The binder covers a patch on the anti-sigma factor antagonist from a Chloroflexota bacterium, made up of two helical stretches and the loops beside them.

Target sequence: MELNIREYKRANVVRVTGRVDASVAPKFEEALQQQVEGGHAHLILEMDGTDYISSAGVRALISAQKALKAKGGAVLLAQPSSRVKEVLDIAGLDALFQTFADTEAALGSV

Starting sequence of the 67-residue minibinder: RREELRRLIREVLRRLRRRIRRGSSELSPETEIAYEFAEFYDREDDGFFDVVPPSFYDFFLRFRRRL

Backbone model:
Amino acid sequence: MELNIREYKRANVVRVTGRVDASVAPKFEEALQQQVEGGHAHLILEMDGTDYISSAGVRALISAQKALKAKGGAVLLAQPSSRVKEVLDIAGLDALFQTFADTEAALGSV
Amino acid sequence: RREELRRLIREVLRRLRRRIRRGSSELSPETEIAYEFAEFYDREDDGFFDVVPPSFYDFFLRFRRRL
Repeated sequence: MELNIREYKRANVVRVTGRVDASVAPKFEEALQQQVEGGHAHLILEMDGTDYISSAGVRALISAQKALKAKGGAVLLAQPSSRVKEVLDIAGLDALFQTFADTEAALGSV
Repeated sequence: RREELRRLIREVLRRLRRRIRRGSSELSPETEIAYEFAEFYDREDDGFFDVVPPSFYDFFLRFRRRL
């Protein structure tokens, strides 16, 4: 799992590359929480390169969503891979996160 | 409502574990994901369940009916 973090005027953008499996999920959660504490109310995840996400990884997304909603914001998914969408859909969580065709669309919404 | 969801998750997990012990040779991809989510979320606190959508509940209801 590789994370690349970029800050924009209205949001932080995290590119998630590879597999967010149970072994790396704690590190993934820590990285998201650091962005939540960073002052922006919106966190954009670029997930076109995310090959897999475990339930522990999804838990990290939900935790970030809860914290950002308290600040009037949200987690936004940009280009979620077909596998990420499948895991969320199967788990009944597809409605929890707003998705966008690309990062520019997600940035435009905030 | 979170008590109902937690009880549902525990029931689904119990039934899936029983099927695995009986040597059901293969779980569908959907069932493997359901087991992973049930096993993980059985340990979550009540605050976690405040943010999950109703479709998360319906997902486990569907599996309970199949088991």

On the target, the helices contribute S55, V58, R59, I62 and K66, then R83, V87, D89, I90 and A91. The loops add Y52, S54 and the run from G92 to L96. All structures and binding effects here are model predictions, and experiments might show something different. Substitutions are always in the binder.

## Variant 1: positions 33, 47 and 48

Q: The starting design has no reliably modelled placement on the target, so its contacts are unknown. Is it worth combining I33->Q in helix 2 with G47->S and F48->P in helix 3?

A: Probably not; binding is predicted to fall. The placement stays uncertain. Losing two hydrophobic side chains or putting proline in a helix could hurt, but the effects cannot be separated.

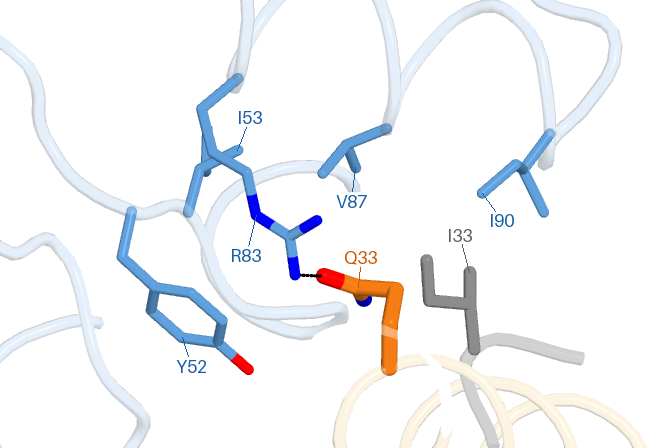
I33->Q, with the old side chain gray, the new one orange, and target Y52, I53, R83, V87 and I90 blue. Throughout, dashed lines are the polar contacts of just the one model drawn; the text follows the consensus of the predictions, so the two can differ.

## Variant 2: position 48

Q: True or false: F48->D, at a helix 3 position whose contacts are still unknown, would outperform the running best.

A: False, it is predicted to underperform. No dependable contacts explain this, though both replacements of F48 remove a large nonpolar ring. The starting design remains the running best.

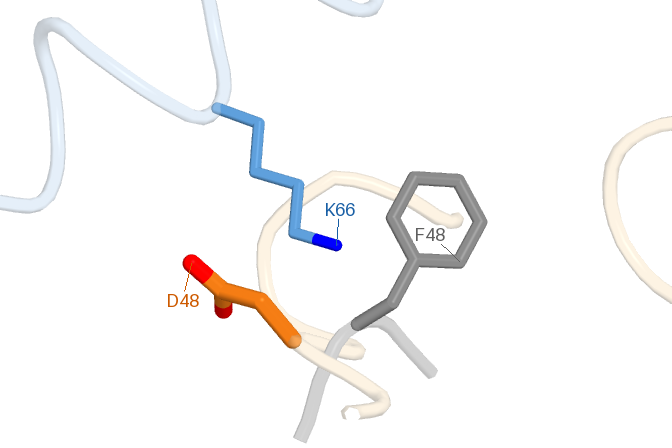
F48->D and target K66, with the old binder laid onto the new pose.

## Variant 3: position 37

Q: Binder F37, in helix 2, has no established partners yet. If we introduce F37->S, should we expect improvement?

A: No, expect a decline. The binder still finds no clear placement. Serine may offer too little hydrophobic surface in place of the ring.

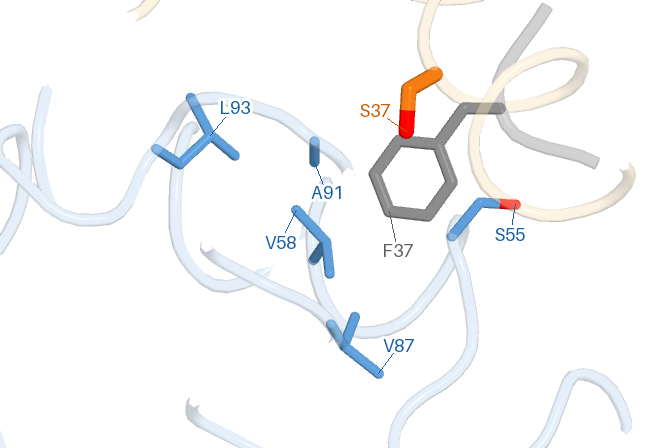
F37->S with target S55, V58, V87, A91 and L93.

## Variant 4: position 59

Q: Consider F59->R in helix 4, where the phenylalanine's contacts are likewise unknown. Worth it?

A: Probably, yes. A gain in binding is predicted, and the binder now has a well-defined placement. Its new R59 forms salt bridges with target D89 and D94, hydrogen-bonds to the D89 backbone and rests against G92. A long, positive hydrogen-bond donor likely suits this acidic edge. F59->R is carried forward.

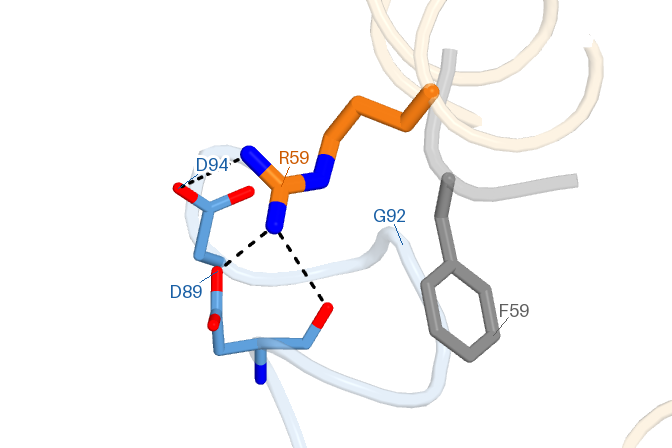
F59->R with target D89, G92 and D94, the old binder laid onto the new pose.

## Variant 5: position 44

Q: Binder E44, in a loop, forms a salt bridge with target R59. True or false: E44->D would outperform the running best.

A: False, it is predicted to do far worse, and the placement becomes uncertain. Keeping the charge is not enough. Aspartate holds that charge nearer the backbone and has less hydrocarbon to lay against the arginine, either of which might matter.

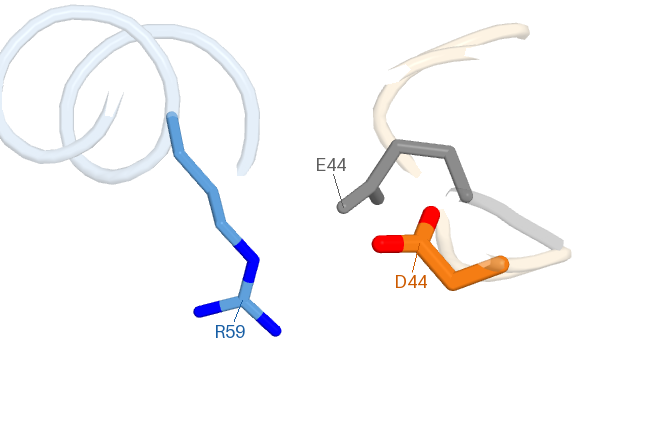
E44->D and target R59, with the variant laid onto the earlier pose.

## Variant 6: position 36

Q: Binder E36, in helix 2, sits against target S55 and hydrogen-bonds to both its backbone and its side chain. If we introduce E36->L, should binding improve?

A: No, expect a steep decline. The model can no longer place the binder with confidence. The leucine side chain can make neither hydrogen bond, which probably removes an anchor.

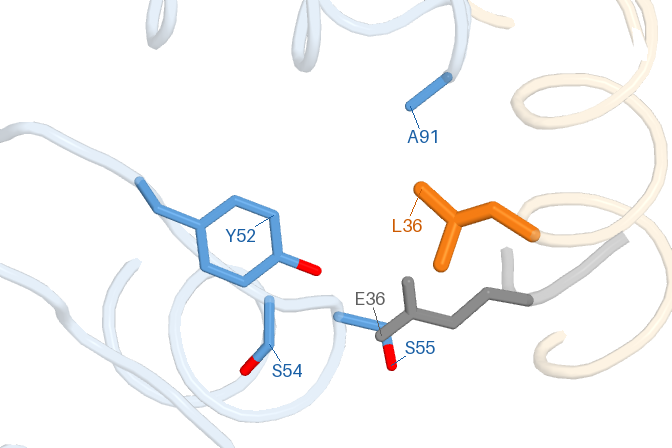
E36->L with target Y52, S54, S55 and A91, the variant laid onto the earlier pose.

## Variant 7: positions 37, 53 and 59

Q: Binder F37 contacts target S55, V58, V87 and A91. Binder P53, in a loop, lies against target A95 and L96, while binder R59 pairs with target D89 and D94. Are F37->I, P53->A and R59->M worth making together?

A: Probably not; binding is predicted to fall sharply, with no clear placement left. The variant shrinks two packing residues and removes a positive charge, and any of these could contribute.

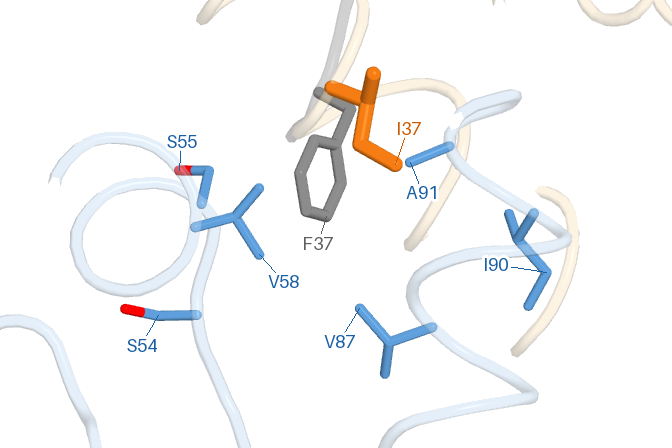
F37->I with target S55, V58, V87 and A91, the variant laid onto the earlier pose.

## Variant 8: position 56

Q: Binder F56, in helix 4, rests on target G92 and L93. True or false: F56->Y would beat the running best.

A: False, it is predicted to fall far behind, and its contacts become unreliable. Tyrosine adds only a hydroxyl, so this spot may tolerate a polar group at the ring's tip poorly.

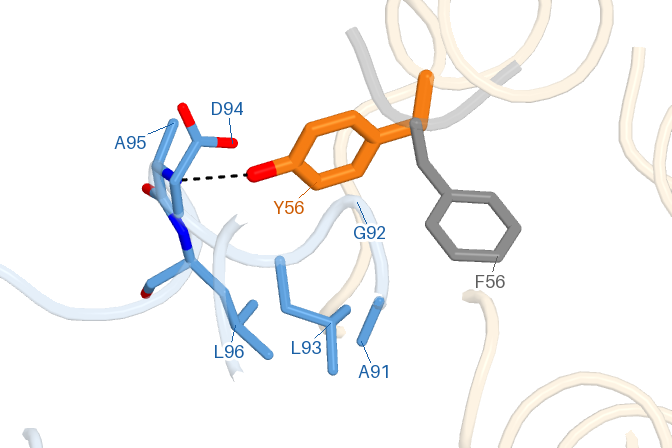
F56->Y with target residues A91 through L96.

## Variant 9: position 36

Q: If we introduce E36->N, replacing the glutamate that hydrogen-bonds to target S55, should we expect improvement?

A: No, expect a decline. Binder N36 only grazes target S55. Elsewhere, binder I33 loses its contact with target V87, and binder E30 comes near the similarly charged target E86. Taken with the leucine result, this suggests that the position needs both glutamate's reach and its hydrogen-bond acceptors.

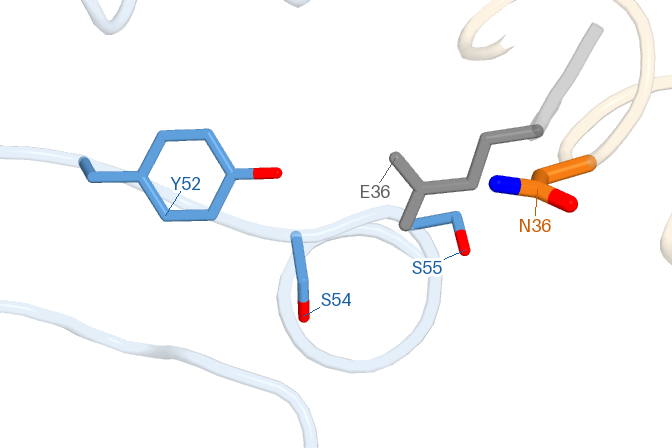
E36->N with target Y52, S54 and S55.

## Variant 10: position 30

Q: Binder E30, early in helix 2, leans on target I90. Is E30->P worth it?

A: Probably not; weaker binding is predicted. Proline makes only marginal contact with target I90, likely because its compact ring cannot extend as far as glutamate.

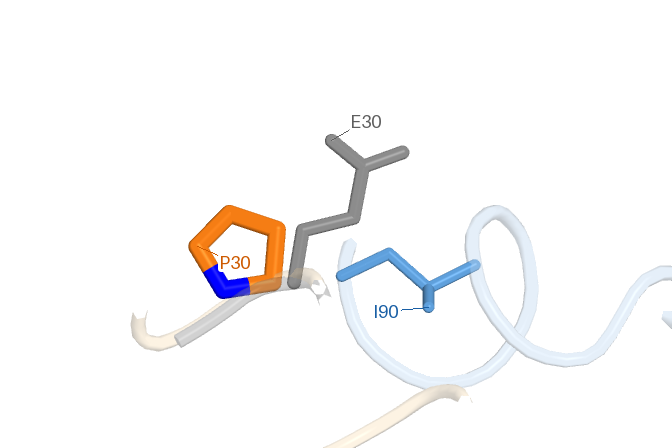
E30->P with target I90.

## Variant 11: position 53

Q: True or false: P53->D, replacing the loop proline that lies against target A95 and L96, would outperform the running best.

A: False, predicted binding is much worse, and the binder has no settled placement. Aspartate probably fits badly beside these nonpolar residues, and the loop may also miss proline's rigidity.

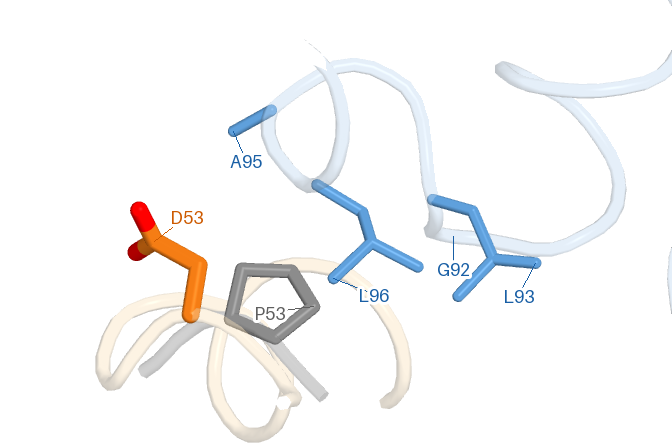
P53->D with target G92, L93, A95 and L96.

## Variant 12: positions 30, 34 and 56

Q: In helix 2, binder E30 contacts target I90 and binder A34 just brushes it. Binder F56 covers target G92 and L93. If we introduce E30->N, A34->G and F56->W, should the binder improve?

A: No, expect a decline. Binder N30 keeps the I90 contact and adds hydrogen bonds to target R83 and E86, while G34 still only brushes I90. Binder W56 touches G92 but not L93. Binder Y41 also loses target L93, and binder P53 loses target A95. The lost packing may outweigh the new bonds, and glycine may loosen the helix, but no single substitution can be blamed.

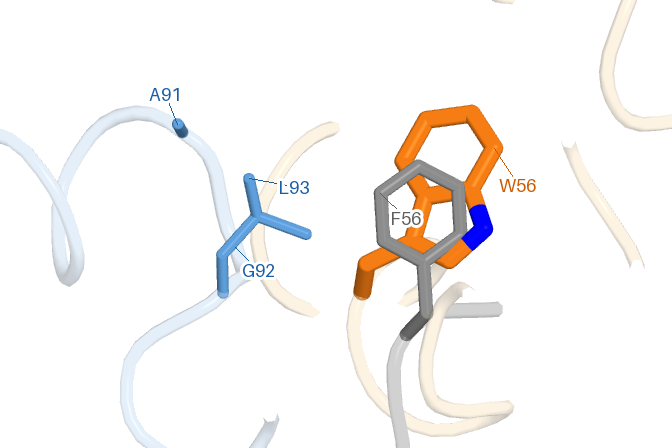
F56->W with target A91, G92 and L93.

## Variant 13: position 59

Q: Binder R59 engages target D89, G92 and D94. Is R59->W worth trying?

A: Probably not; a large loss of binding is predicted, and the placement is again uncertain. Tryptophan, like phenylalanine and methionine here, lacks the positive, multiply hydrogen-bonding tip that seems to suit this edge.

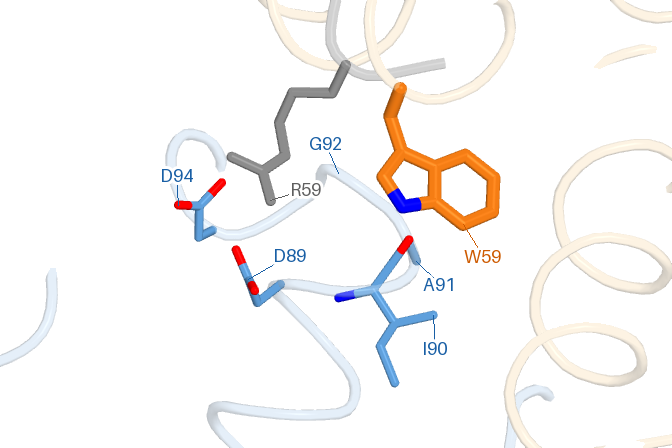
R59->W with target D89, I90, A91, G92 and D94.

## Variant 14: position 37

Q: Binder F37 sits among target S55, V58, V87 and A91. True or false: F37->I alone would outperform the running best.

A: False, it is predicted to underperform badly, with no trustworthy placement. This substitution is therefore damaging even without its partners from variant 7. Since serine also loses here, the site seems to need the size and flat shape of the ring, beyond simple hydrophobicity.

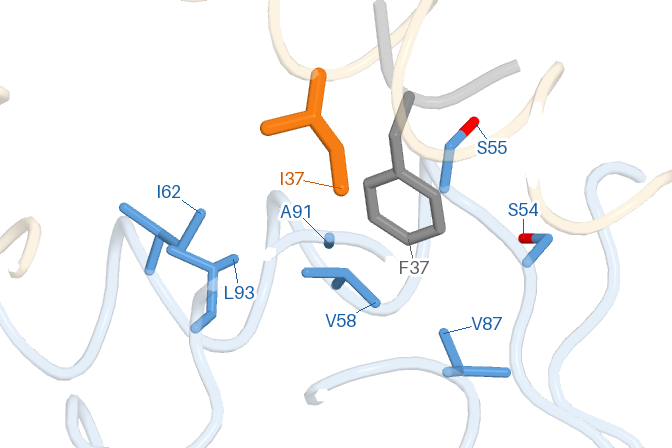
F37->I with target S54, S55, V58, I62, V87, A91 and L93.

## Variant 15: position 40

Q: Binder F40, in helix 2, presses against target S55, R59 and I62. If we introduce F40->M, should we expect improvement?

A: Yes, improvement is expected. Methionine keeps target S55 and R59 but gives up I62, and elsewhere binder R59 gains packing against target D89. A flexible side chain may let the binder settle more comfortably, though the contacts do not fully explain the gain. F40->M joins F59->R in the running best.

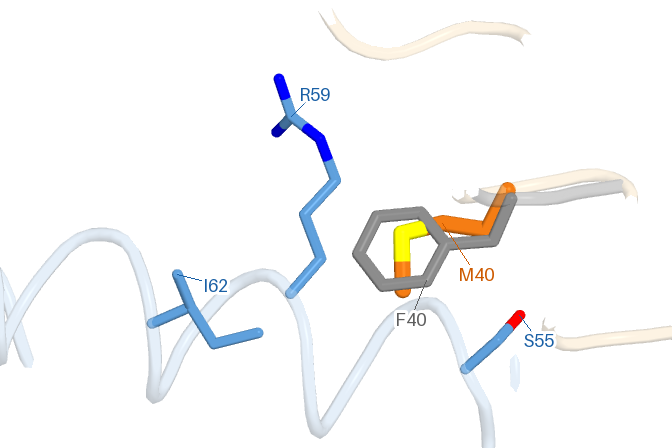
F40->M with target S55, R59 and I62.

## Variant 16: positions 44, 57 and 58

Q: Binder E44 lies along target R59 and forms a salt bridge with it. Binder Y57 and D58, in helix 4, have no consistent target contact. Are E44->L, Y57->A and D58->K worth it?

A: Probably, yes. A large gain in binding is predicted. Binder L44 still lies against target R59 without the salt bridge, and A57 and K58 make no lasting contact. Binder S55 gains a hydrogen bond to target D94, while binder V51 loses contact with target K66.

Leucine may suit the arginine's hydrocarbon stem, and a more positive helix 4 may suit the target's acidic edge. The credit cannot be divided, and all three substitutions are carried forward.

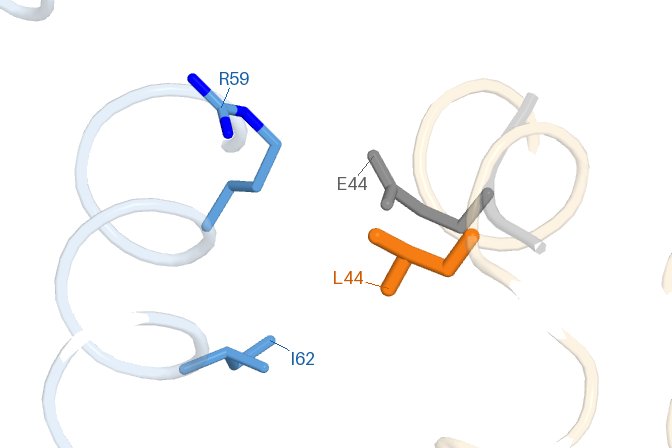
E44->L with target R59 and I62.

## Variant 17: position 29

Q: Binder P29, near the start of helix 2, makes no regular contact with the target. True or false: P29->H would outperform the running best.

A: False, it is predicted to do far worse. Histidine touches and hydrogen-bonds to target R83, so the contacts do not explain the loss. Proline may help shape the start of the helix.

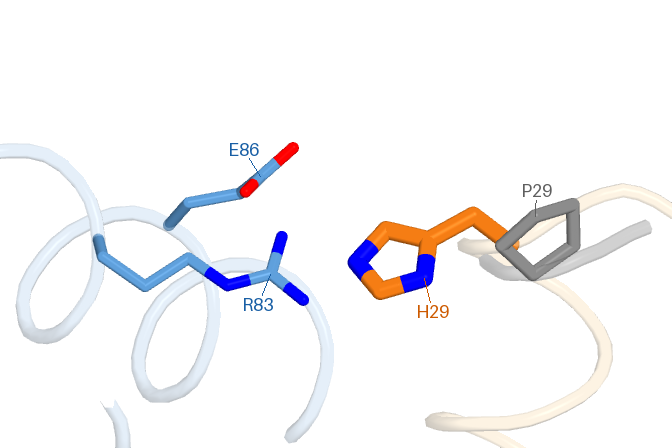
P29->H with target R83 and E86.

## The resulting design

The overall best is variant 16, which carries F40->M, E44->L, Y57->A, D58->K and F59->R. It has a confidently modelled interface and is predicted to bind far better than the start.

Its sequence: RREELRRLIREVLRRLRRRIRRGSSELSPETEIAYEFAEMYDRLDDGFFDVVPPSFAKRFLRFRRRL

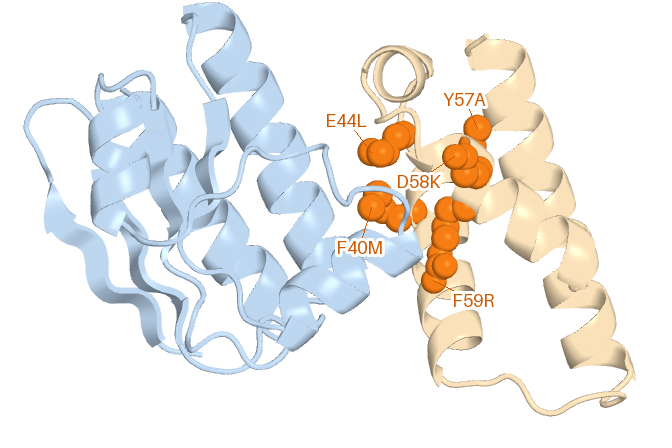
The whole final complex, with the target pale blue, the binder pale orange and side chains that differ from the start as orange spheres.

## What this target wants

The predictions favor a hydrophobic center. Binder F37 sits against target S54, S55, V58, V87 and A91. Binder F48, P53 and F56 gather around target L93, and binder Y41 joins them while hydrogen-bonding to the target A91 backbone. Binder E30, I33 and F63 cover target I90, and binder F60 covers A91.

Around that center, they favor long polar side chains at two binder positions: glutamate at 36 for target S55, and arginine at 59. In the final model, this arginine hydrogen-bonds to the backbone of target D89 and I90 without its earlier salt bridges, so its donors may matter as much as its charge. Binder D45 pairs with target K66, and binder S55 with target D94. Against target R59, methionine is favored at binder position 40, and leucine at 44 is favored in combination with A57 and K58.

The predictions argue against shrinking binder F37, enlarging F56, replacing E36 or R59, and putting aspartate at 44, 48 or 53. They also favor keeping proline at 29 and keeping it out of 30. A substitution that looks conservative, or adds a hydrogen bond, can still lower predicted binding.